Researcher: The target is a DUF3892 domain-containing protein from Paenibacillus xerothermodurans.

Target sequence: MGPHTVNPNKAIIRAVHYDNGAIGAVQFQNGAVADIAHAIGMAEAGMIEDVNTGRNREGQKTLRSYPDGDPSNNLSNLPRF

Starting minibinder: SSAEEAERRRVLAEARRRIGERLAKIDDEKFREFGEWLISTVRAGKMTPEQGRGLLEIFANAVEARLAAQ

A model of the two together, with the target as the first chain:
């Protein structure tokens, strides 16, 4: 890797807010909160550790843990707020 | 507090320096909209300056990486 390589720190999700059974917001370890639309934007920009995006059964974009990921960072296992 | 508002101004000034007009050059509308939301959220006081600095630094790195790849 040459001098052009960016090594960004990534945000880490520590808690999840559910709204009608779907993720409506996330909280990062530094305490910042983003609604799901903005969290998806962050994930698509590569800013969030250990997540990707997908669609739920209703066809809505949502966050997902990576397949085969560490169970400790599974979104469904995080504290709720 | 006055100290918190001064720190907020410093965080936003750094974001302007690192992100500024570069954001407009990104050819991904969702990416640009996210950047605008983040800056406006920090400016509006909806997160602490320290929280804003953390996210803005990550985003600034993502902007630089995206431009280098374009």
């Amino acid at each position: 890797m040459g001098p052009h390589t960016v090594n960004p720190n990534k945000a880490i999700i520590r808690a999840v807010h559910y709204d009608n059974g779907a993720i409506g917001a996330v909280q990062f370890q530094n305490g910042a909160v983003a609604d799901i639309a903005h969290a998806i934007g962050m994930a698509e920009a590569g800013m969030i550790e250990d997540v990707n995006t997908g669609r739920n059964r209703e066809g809505q974009k949502t966050l997902r843990s990576y397949p085969d990921g560490d169970p400790s960072n599974n979104l469904s296992n995080l504290p709720r707020f | 507090s006055s100290a918190e508002e001064a720190e907020r101004r410093r965080v936003l000034a750094e974001a302007r320096r690192r992100i500024g007009e570069r954001l407009a050059k990104i050819d991904d509308e969702k990416f640009r909209e996210f950047g605008e939301w983040l800056i406006s959220t920090v400016r509006a006081g909806k997160m602490t300056p320290e929280q804003g600095r953390g996210l803005l630094e990550i985003f600034a790195n993502a902007v630089e990486a995206r431009l280098a790849a374009q």

Modeller: Every structure and binding outcome here is predicted rather than measured.

Researcher: What happens with F31W in the binder's second helix and M47E in the following loop?

Modeller: Predicted affinity falls, so the start remains the baseline. Residue 31 trades target A45 for target M47, while binder residue 47 leaves target A32 and brings a negative charge near D35. The pose shifts, and binder Q51 loses its hydrogen bonds to target N30. Either bulk or repulsion could be responsible.

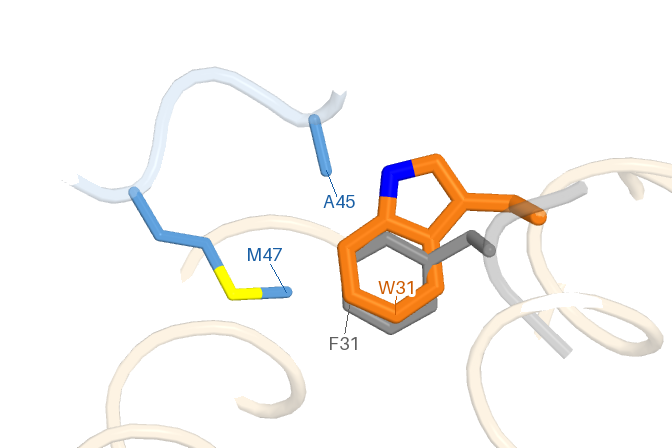
F31W near target A45 and M47, with the old binder laid onto the new pose, the old side chain gray, the new one orange and target residues blue. The close-ups each come from a single predicted structure, whose polar contacts are dashed; a bond that most other predictions lack is treated as absent in the text.

Researcher: And L55V with F59V, in the third helix?

Modeller: The pair ranks lower. L55 rests against target F28 and A32, and F59 against target M47, whereas the valines only graze the surface. They are probably too short to fill this hydrophobic patch.

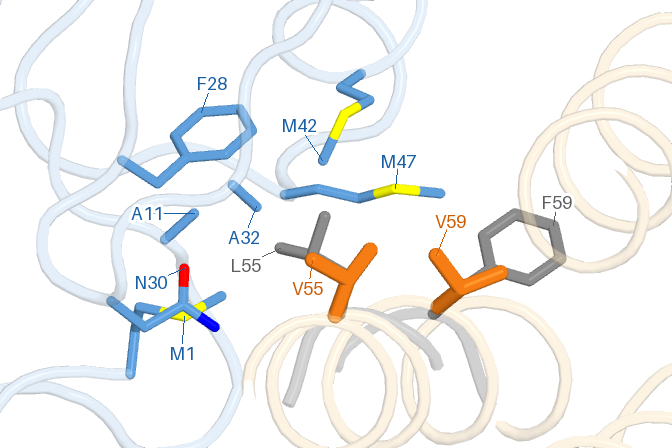
L55V and F59V with target F28, N30, A32 and M47.

Researcher: What about Q51L, earlier in that helix?

Modeller: It is expected to be a much weaker binder. Glutamine lies along target N30, G31 and A32, hydrogen bonding to N30 through both backbone and side chain. Leucine sits against target A34 in a shifted pose, suggesting that the amide helps hold the binder in register.

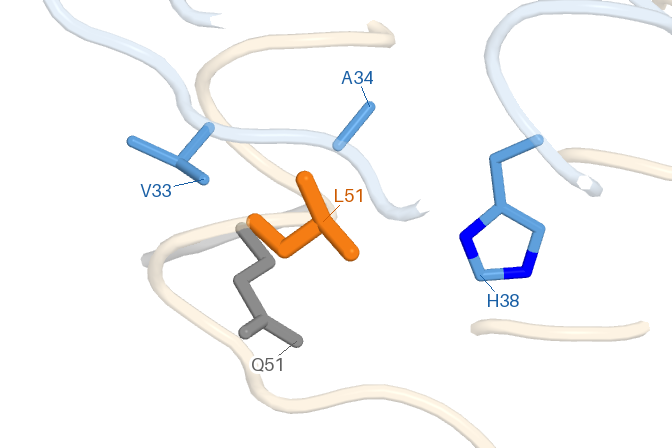
Q51L near target V33, A34 and H38, with the old binder laid onto the new pose.

Researcher: How do N61D and E64K fare, further along the helix?

Modeller: They rank far lower. Originally N61 brushes target P8 and N9, and E64 has no lasting contact. The variant cannot be placed reliably on the target, so its contacts offer no explanation.

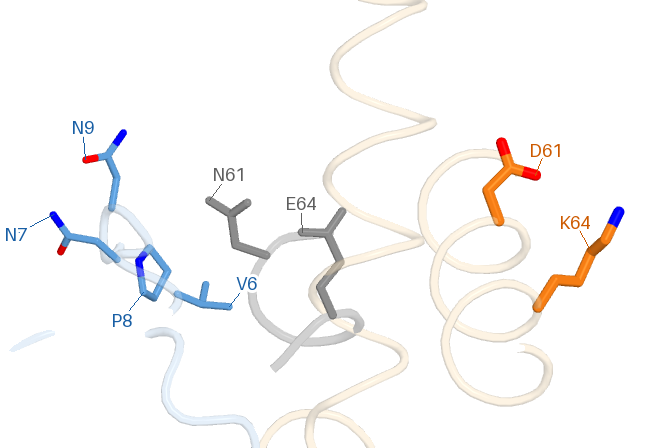
N61D and E64K laid onto the earlier pose, near target P8 and N9.

Researcher: What do L55K and A65L do in the same helix?

Modeller: Predicted affinity falls steeply, again with no dependable pose. A65 has no regular partner, while L55 meets target F28 and A32. Burying a charge there is a plausible cost, though this round doesn't separate the mutations.

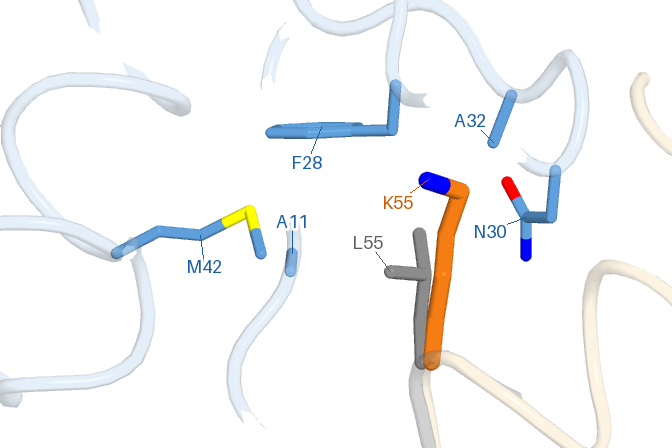
L55K laid onto the earlier pose, near target F28, A32 and M42.

Researcher: And E64A alone?

Modeller: That ranks higher and becomes the baseline. Neither residue steadily touches the target. Elsewhere, binder K30 gains a salt bridge to target E44 while approaching the positive target K61. Alanine may stabilize the helix, but no direct contact explains the gain.

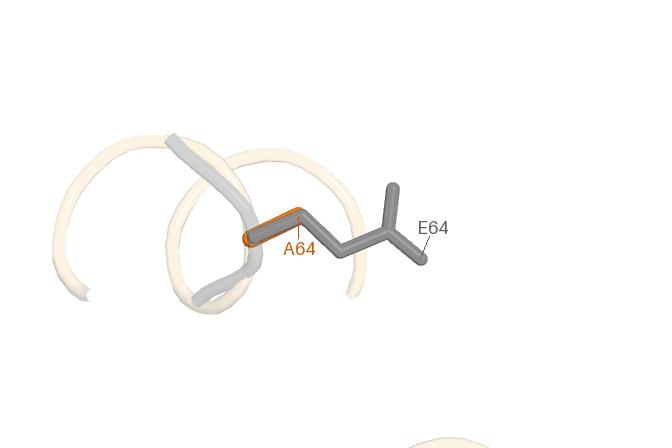
E64A, with no target residue close enough to draw.

Researcher: What comes of W37Y in the second helix, with Q51R?

Modeller: The modelled interface deteriorates. Tryptophan covers target A34 and H38; tyrosine keeps only H38, with a hydrogen bond. Arginine moves to target V33 as the pose shifts, giving up glutamine's bonds to N30. Either loss could matter.

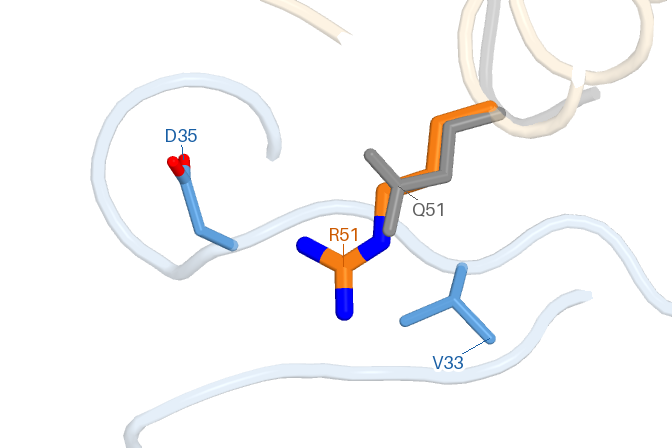
Q51R near target V33 and D35, with the old binder laid onto the new pose.

Researcher: How about G52A in the third helix?

Modeller: Predicted affinity is about level, so glycine stays. Neither residue has a steady target partner. Binder K30 loses its salt bridge and binder F34 leaves target H38, apparently at little cost.

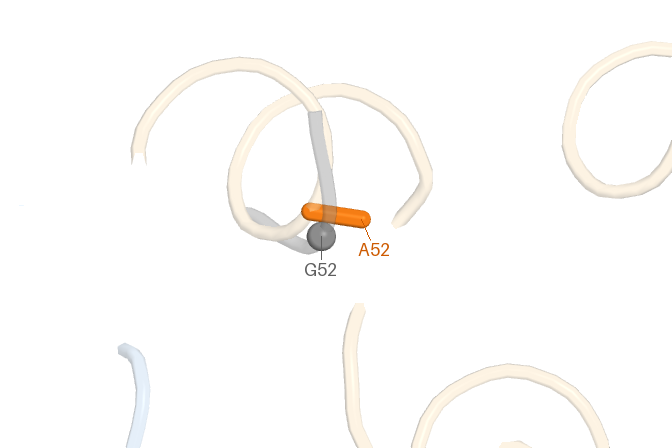
G52A, with no target residue near enough to show.

Researcher: And N61T?

Modeller: It ranks about the same and isn't kept. Both small polar side chains lean against target N9, which seems to accept either.

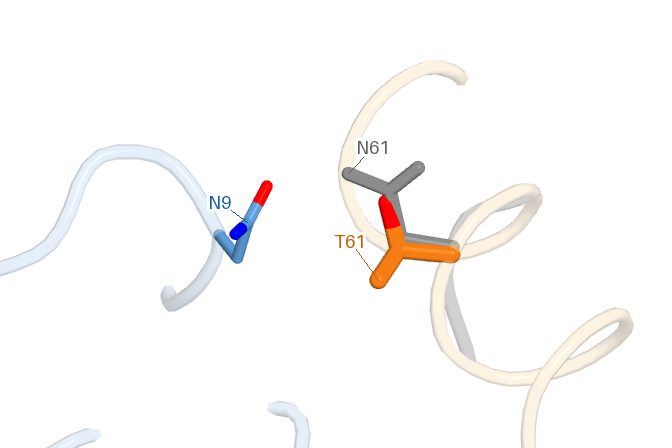
N61T beside target N9.

Researcher: What about L55Y with A62S, both in the third helix?

Modeller: That is computed to be highly unfavorable. The pose shifts, with tyrosine leaving target F28 and A32 for A34 and H38. Serine swaps alanine's contact with target M47 for a hydrogen bond to the target N9 backbone. Tyrosine also hydrogen bonds to H38, but binder Q51 loses its backbone bond to target N30. The new bonds apparently don't repay the displaced packing.

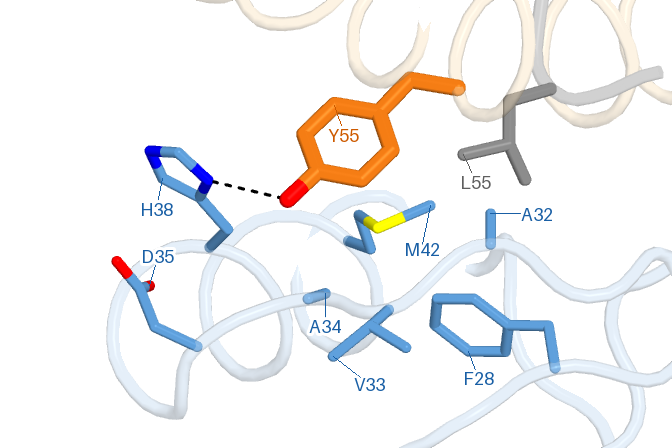
L55Y with target F28, A32, A34 and H38.

Researcher: And K30Q in the second helix, with A62F?

Modeller: This variant ranks much lower, and its placement is uncertain. Glutamine removes the charge that pairs with target E44, and phenylalanine may crowd target M47 where alanine fits. Both remain guesses.

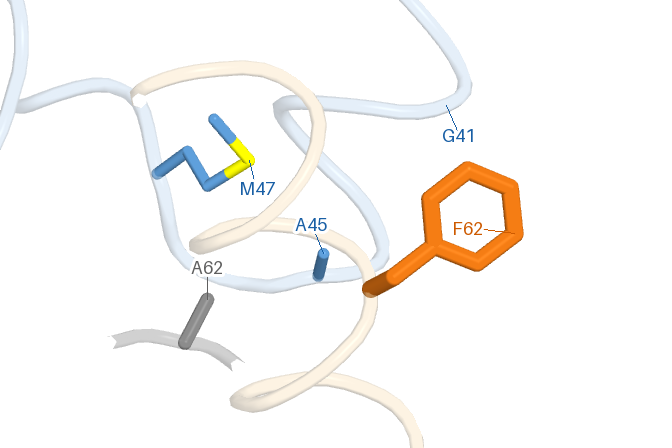
A62F laid onto the earlier pose, near target G41, A45 and M47.

Researcher: What happens with P49A and Q51E, at the start of the third helix?

Modeller: Predicted affinity falls sharply. Position 49 has no steady contact either way. Glutamate keeps the bond from its own backbone to target N30 but, lacking glutamine's amide donor, loses the one to the target backbone. The salt bridge from binder K30 also goes. The missing donor is a likely cause, though removing proline may contribute.

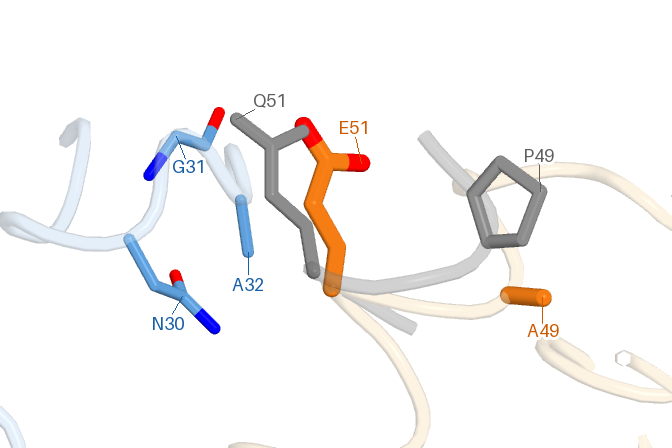
Q51E and P49A with target N30, G31 and A32.

Researcher: How about R22L in the first helix, with K30D?

Modeller: This is expected to be a stronger binder, and both mutations join the baseline. Position 22 has no steady target contact before or after. Aspartate removes lysine's repulsion with target K61 but replaces the E44 salt bridge with like charges, and binder F34, M47 and L55 lose some packing. The contacts don't readily explain the gain, and neither mutation can take sole credit.

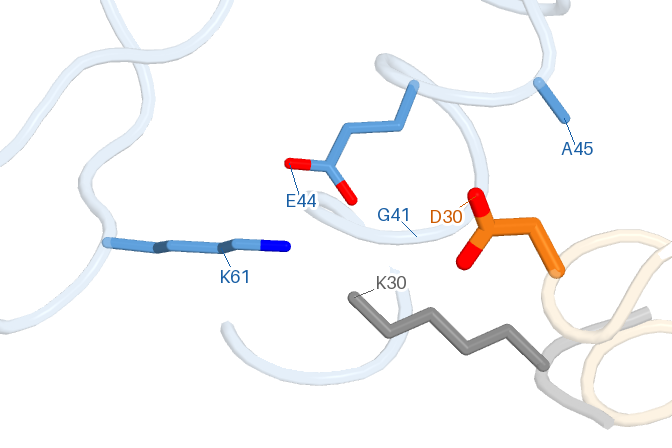
K30D with target G41, E44, A45 and K61.

Researcher: And I58L with A62E, in the third helix?

Modeller: The modelled interface deteriorates badly. Leucine keeps isoleucine's contacts with target K10 and A11 but exchanges target M47 for N9. Glutamate presses against that methionine, which alanine only skims. A charge probably suits this nonpolar spot poorly, even with a new hydrogen bond from binder R66 to the target A45 backbone.

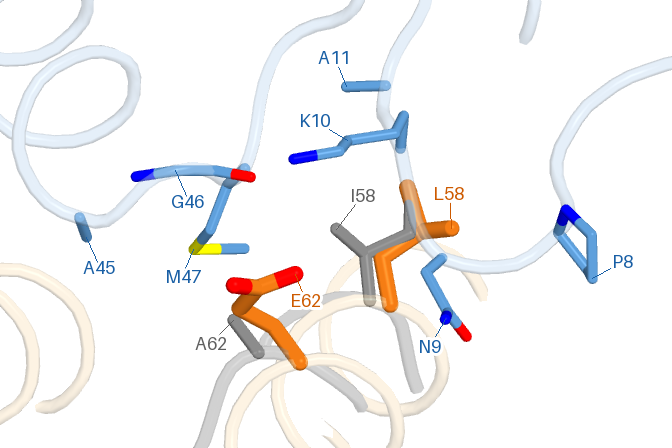
I58L and A62E with target N9, K10, A11, A45 and M47.

Researcher: What does F31I do?

Modeller: It is computed to be unfavorable. Phenylalanine reaches target A45, while isoleucine finds no consistent partner. Binder W37 and L55 pick up target M42, but that seems not to replace the ring's reach.

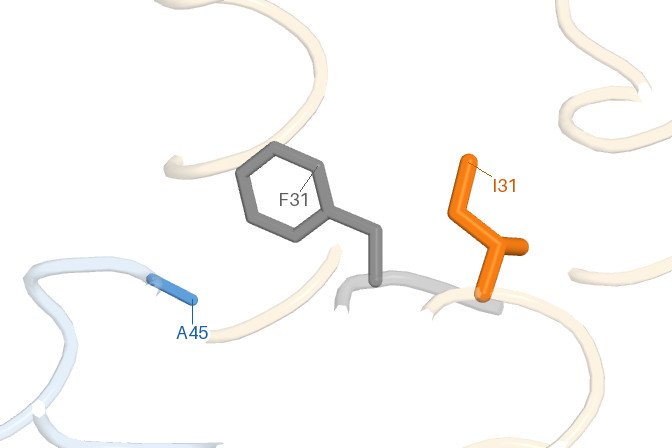
F31I near target A45.

Researcher: And D30Y?

Modeller: The ranking hardly moves, so aspartate stays. Tyrosine removes the like-charge pairing with target E44, lies against G41 and E44, and hydrogen bonds to target K61. These added contacts bring no clear predicted benefit.

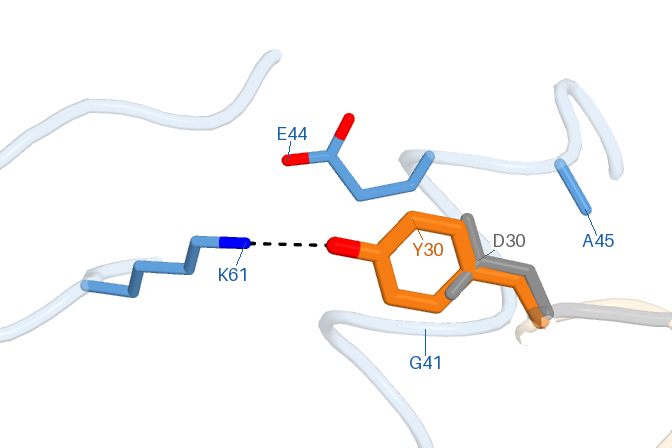
D30Y with target G41, E44, A45 and K61.

Researcher: What about F31Y and E33I, both in the second helix?

Modeller: Predicted affinity is essentially unchanged, and the baseline stands. Tyrosine preserves the ring's contact with target A45, while isoleucine only brushes target H38, where glutamate sits more closely. Either ring appears to serve at 31.

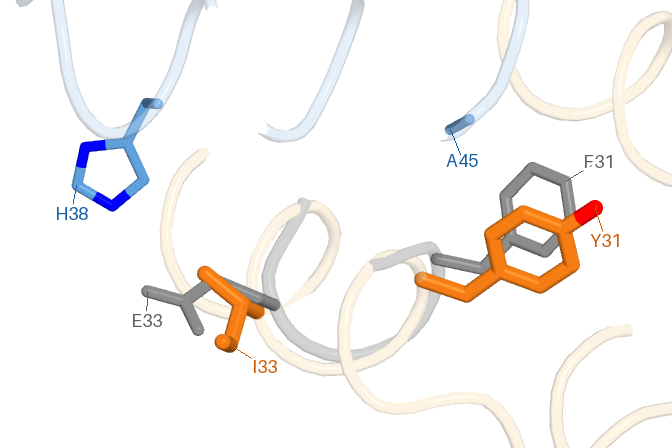
F31Y and E33I with target H38 and A45.

Researcher: How do D30N and N61S fare?

Modeller: They rank level with the baseline and aren't adopted. Binder residue 30 now touches target G41 and hydrogen bonds to E44 instead of facing it with a like charge. Serine gives up the hydrogen bond and most contact with target N9. The effects may cancel, or both may be small.

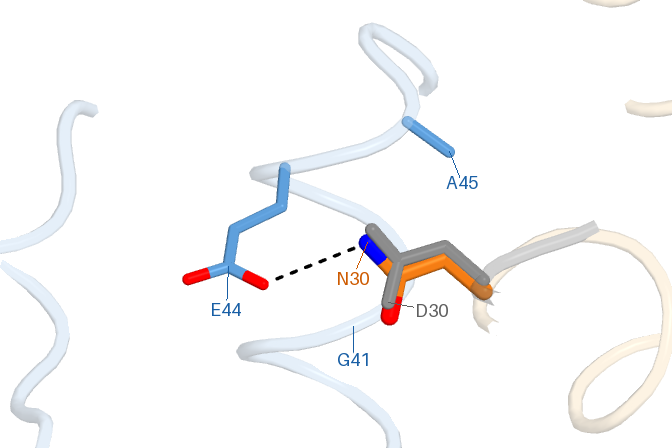
D30N with target G41, E44 and A45.

Researcher: And L55H?

Modeller: It is expected to be a far weaker binder. Histidine keeps leucine's contact with target A32 and adds F28, but binder Q51 loses its backbone bond to target N30 and its contact with G31. A polar ring probably fits this patch poorly and disturbs the neighboring anchor.

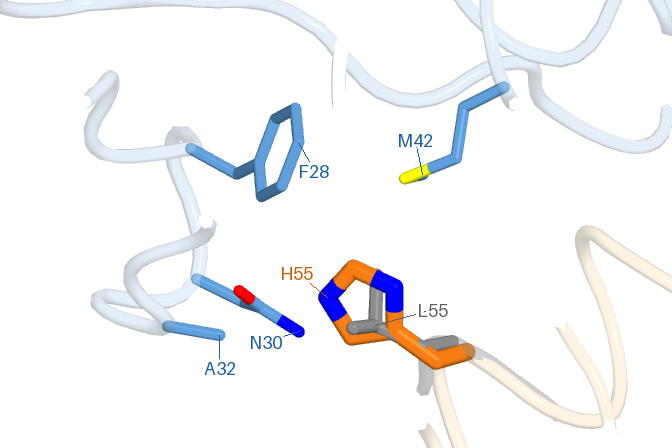
L55H with target F28, N30, A32 and M42.

Researcher: Which design is best overall?

Modeller: The one carrying R22L, K30D and E64A, which ranks far higher than the start and has a confidently predicted interface.

Final sequence: SSAEEAERRRVLAEARRRIGELLAKIDDEDFREFGEWLISTVRAGKMTPEQGRGLLEIFANAVAARLAAQ

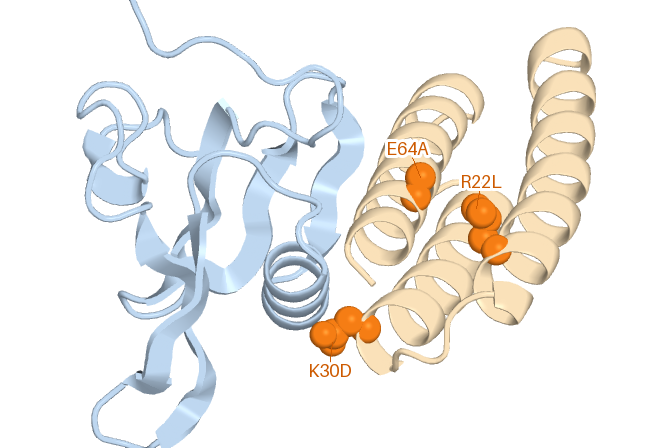
The final complex, with the target pale blue, the binder pale orange and the R22L, K30D and E64A side chains as orange spheres.

Researcher: What does this target want from a binder?

Modeller: The predictions favor a hydrophobic face with a polar anchor. In the binder's third helix, that means glutamine at 51 bonding to target N30, leucine at 55 against target A32, and I58 and F59 around target M47. In the second helix, they favor phenylalanine or tyrosine at 31 against target A45, with F34 on target M42 and M47, and W37 on target A34 and H38.

The edges look more permissive. Binder position 30 accepts aspartate, asparagine or tyrosine, and 61 accepts small polar residues. Alanine is favored over glutamate at 64, and L22 with D30 is favored as a pair. The predictions argue against replacing Q51, shortening F31, or putting smaller, charged or polar aromatic side chains at 55. Bulk or charge at 62 also looks risky, though that evidence comes only from paired mutations.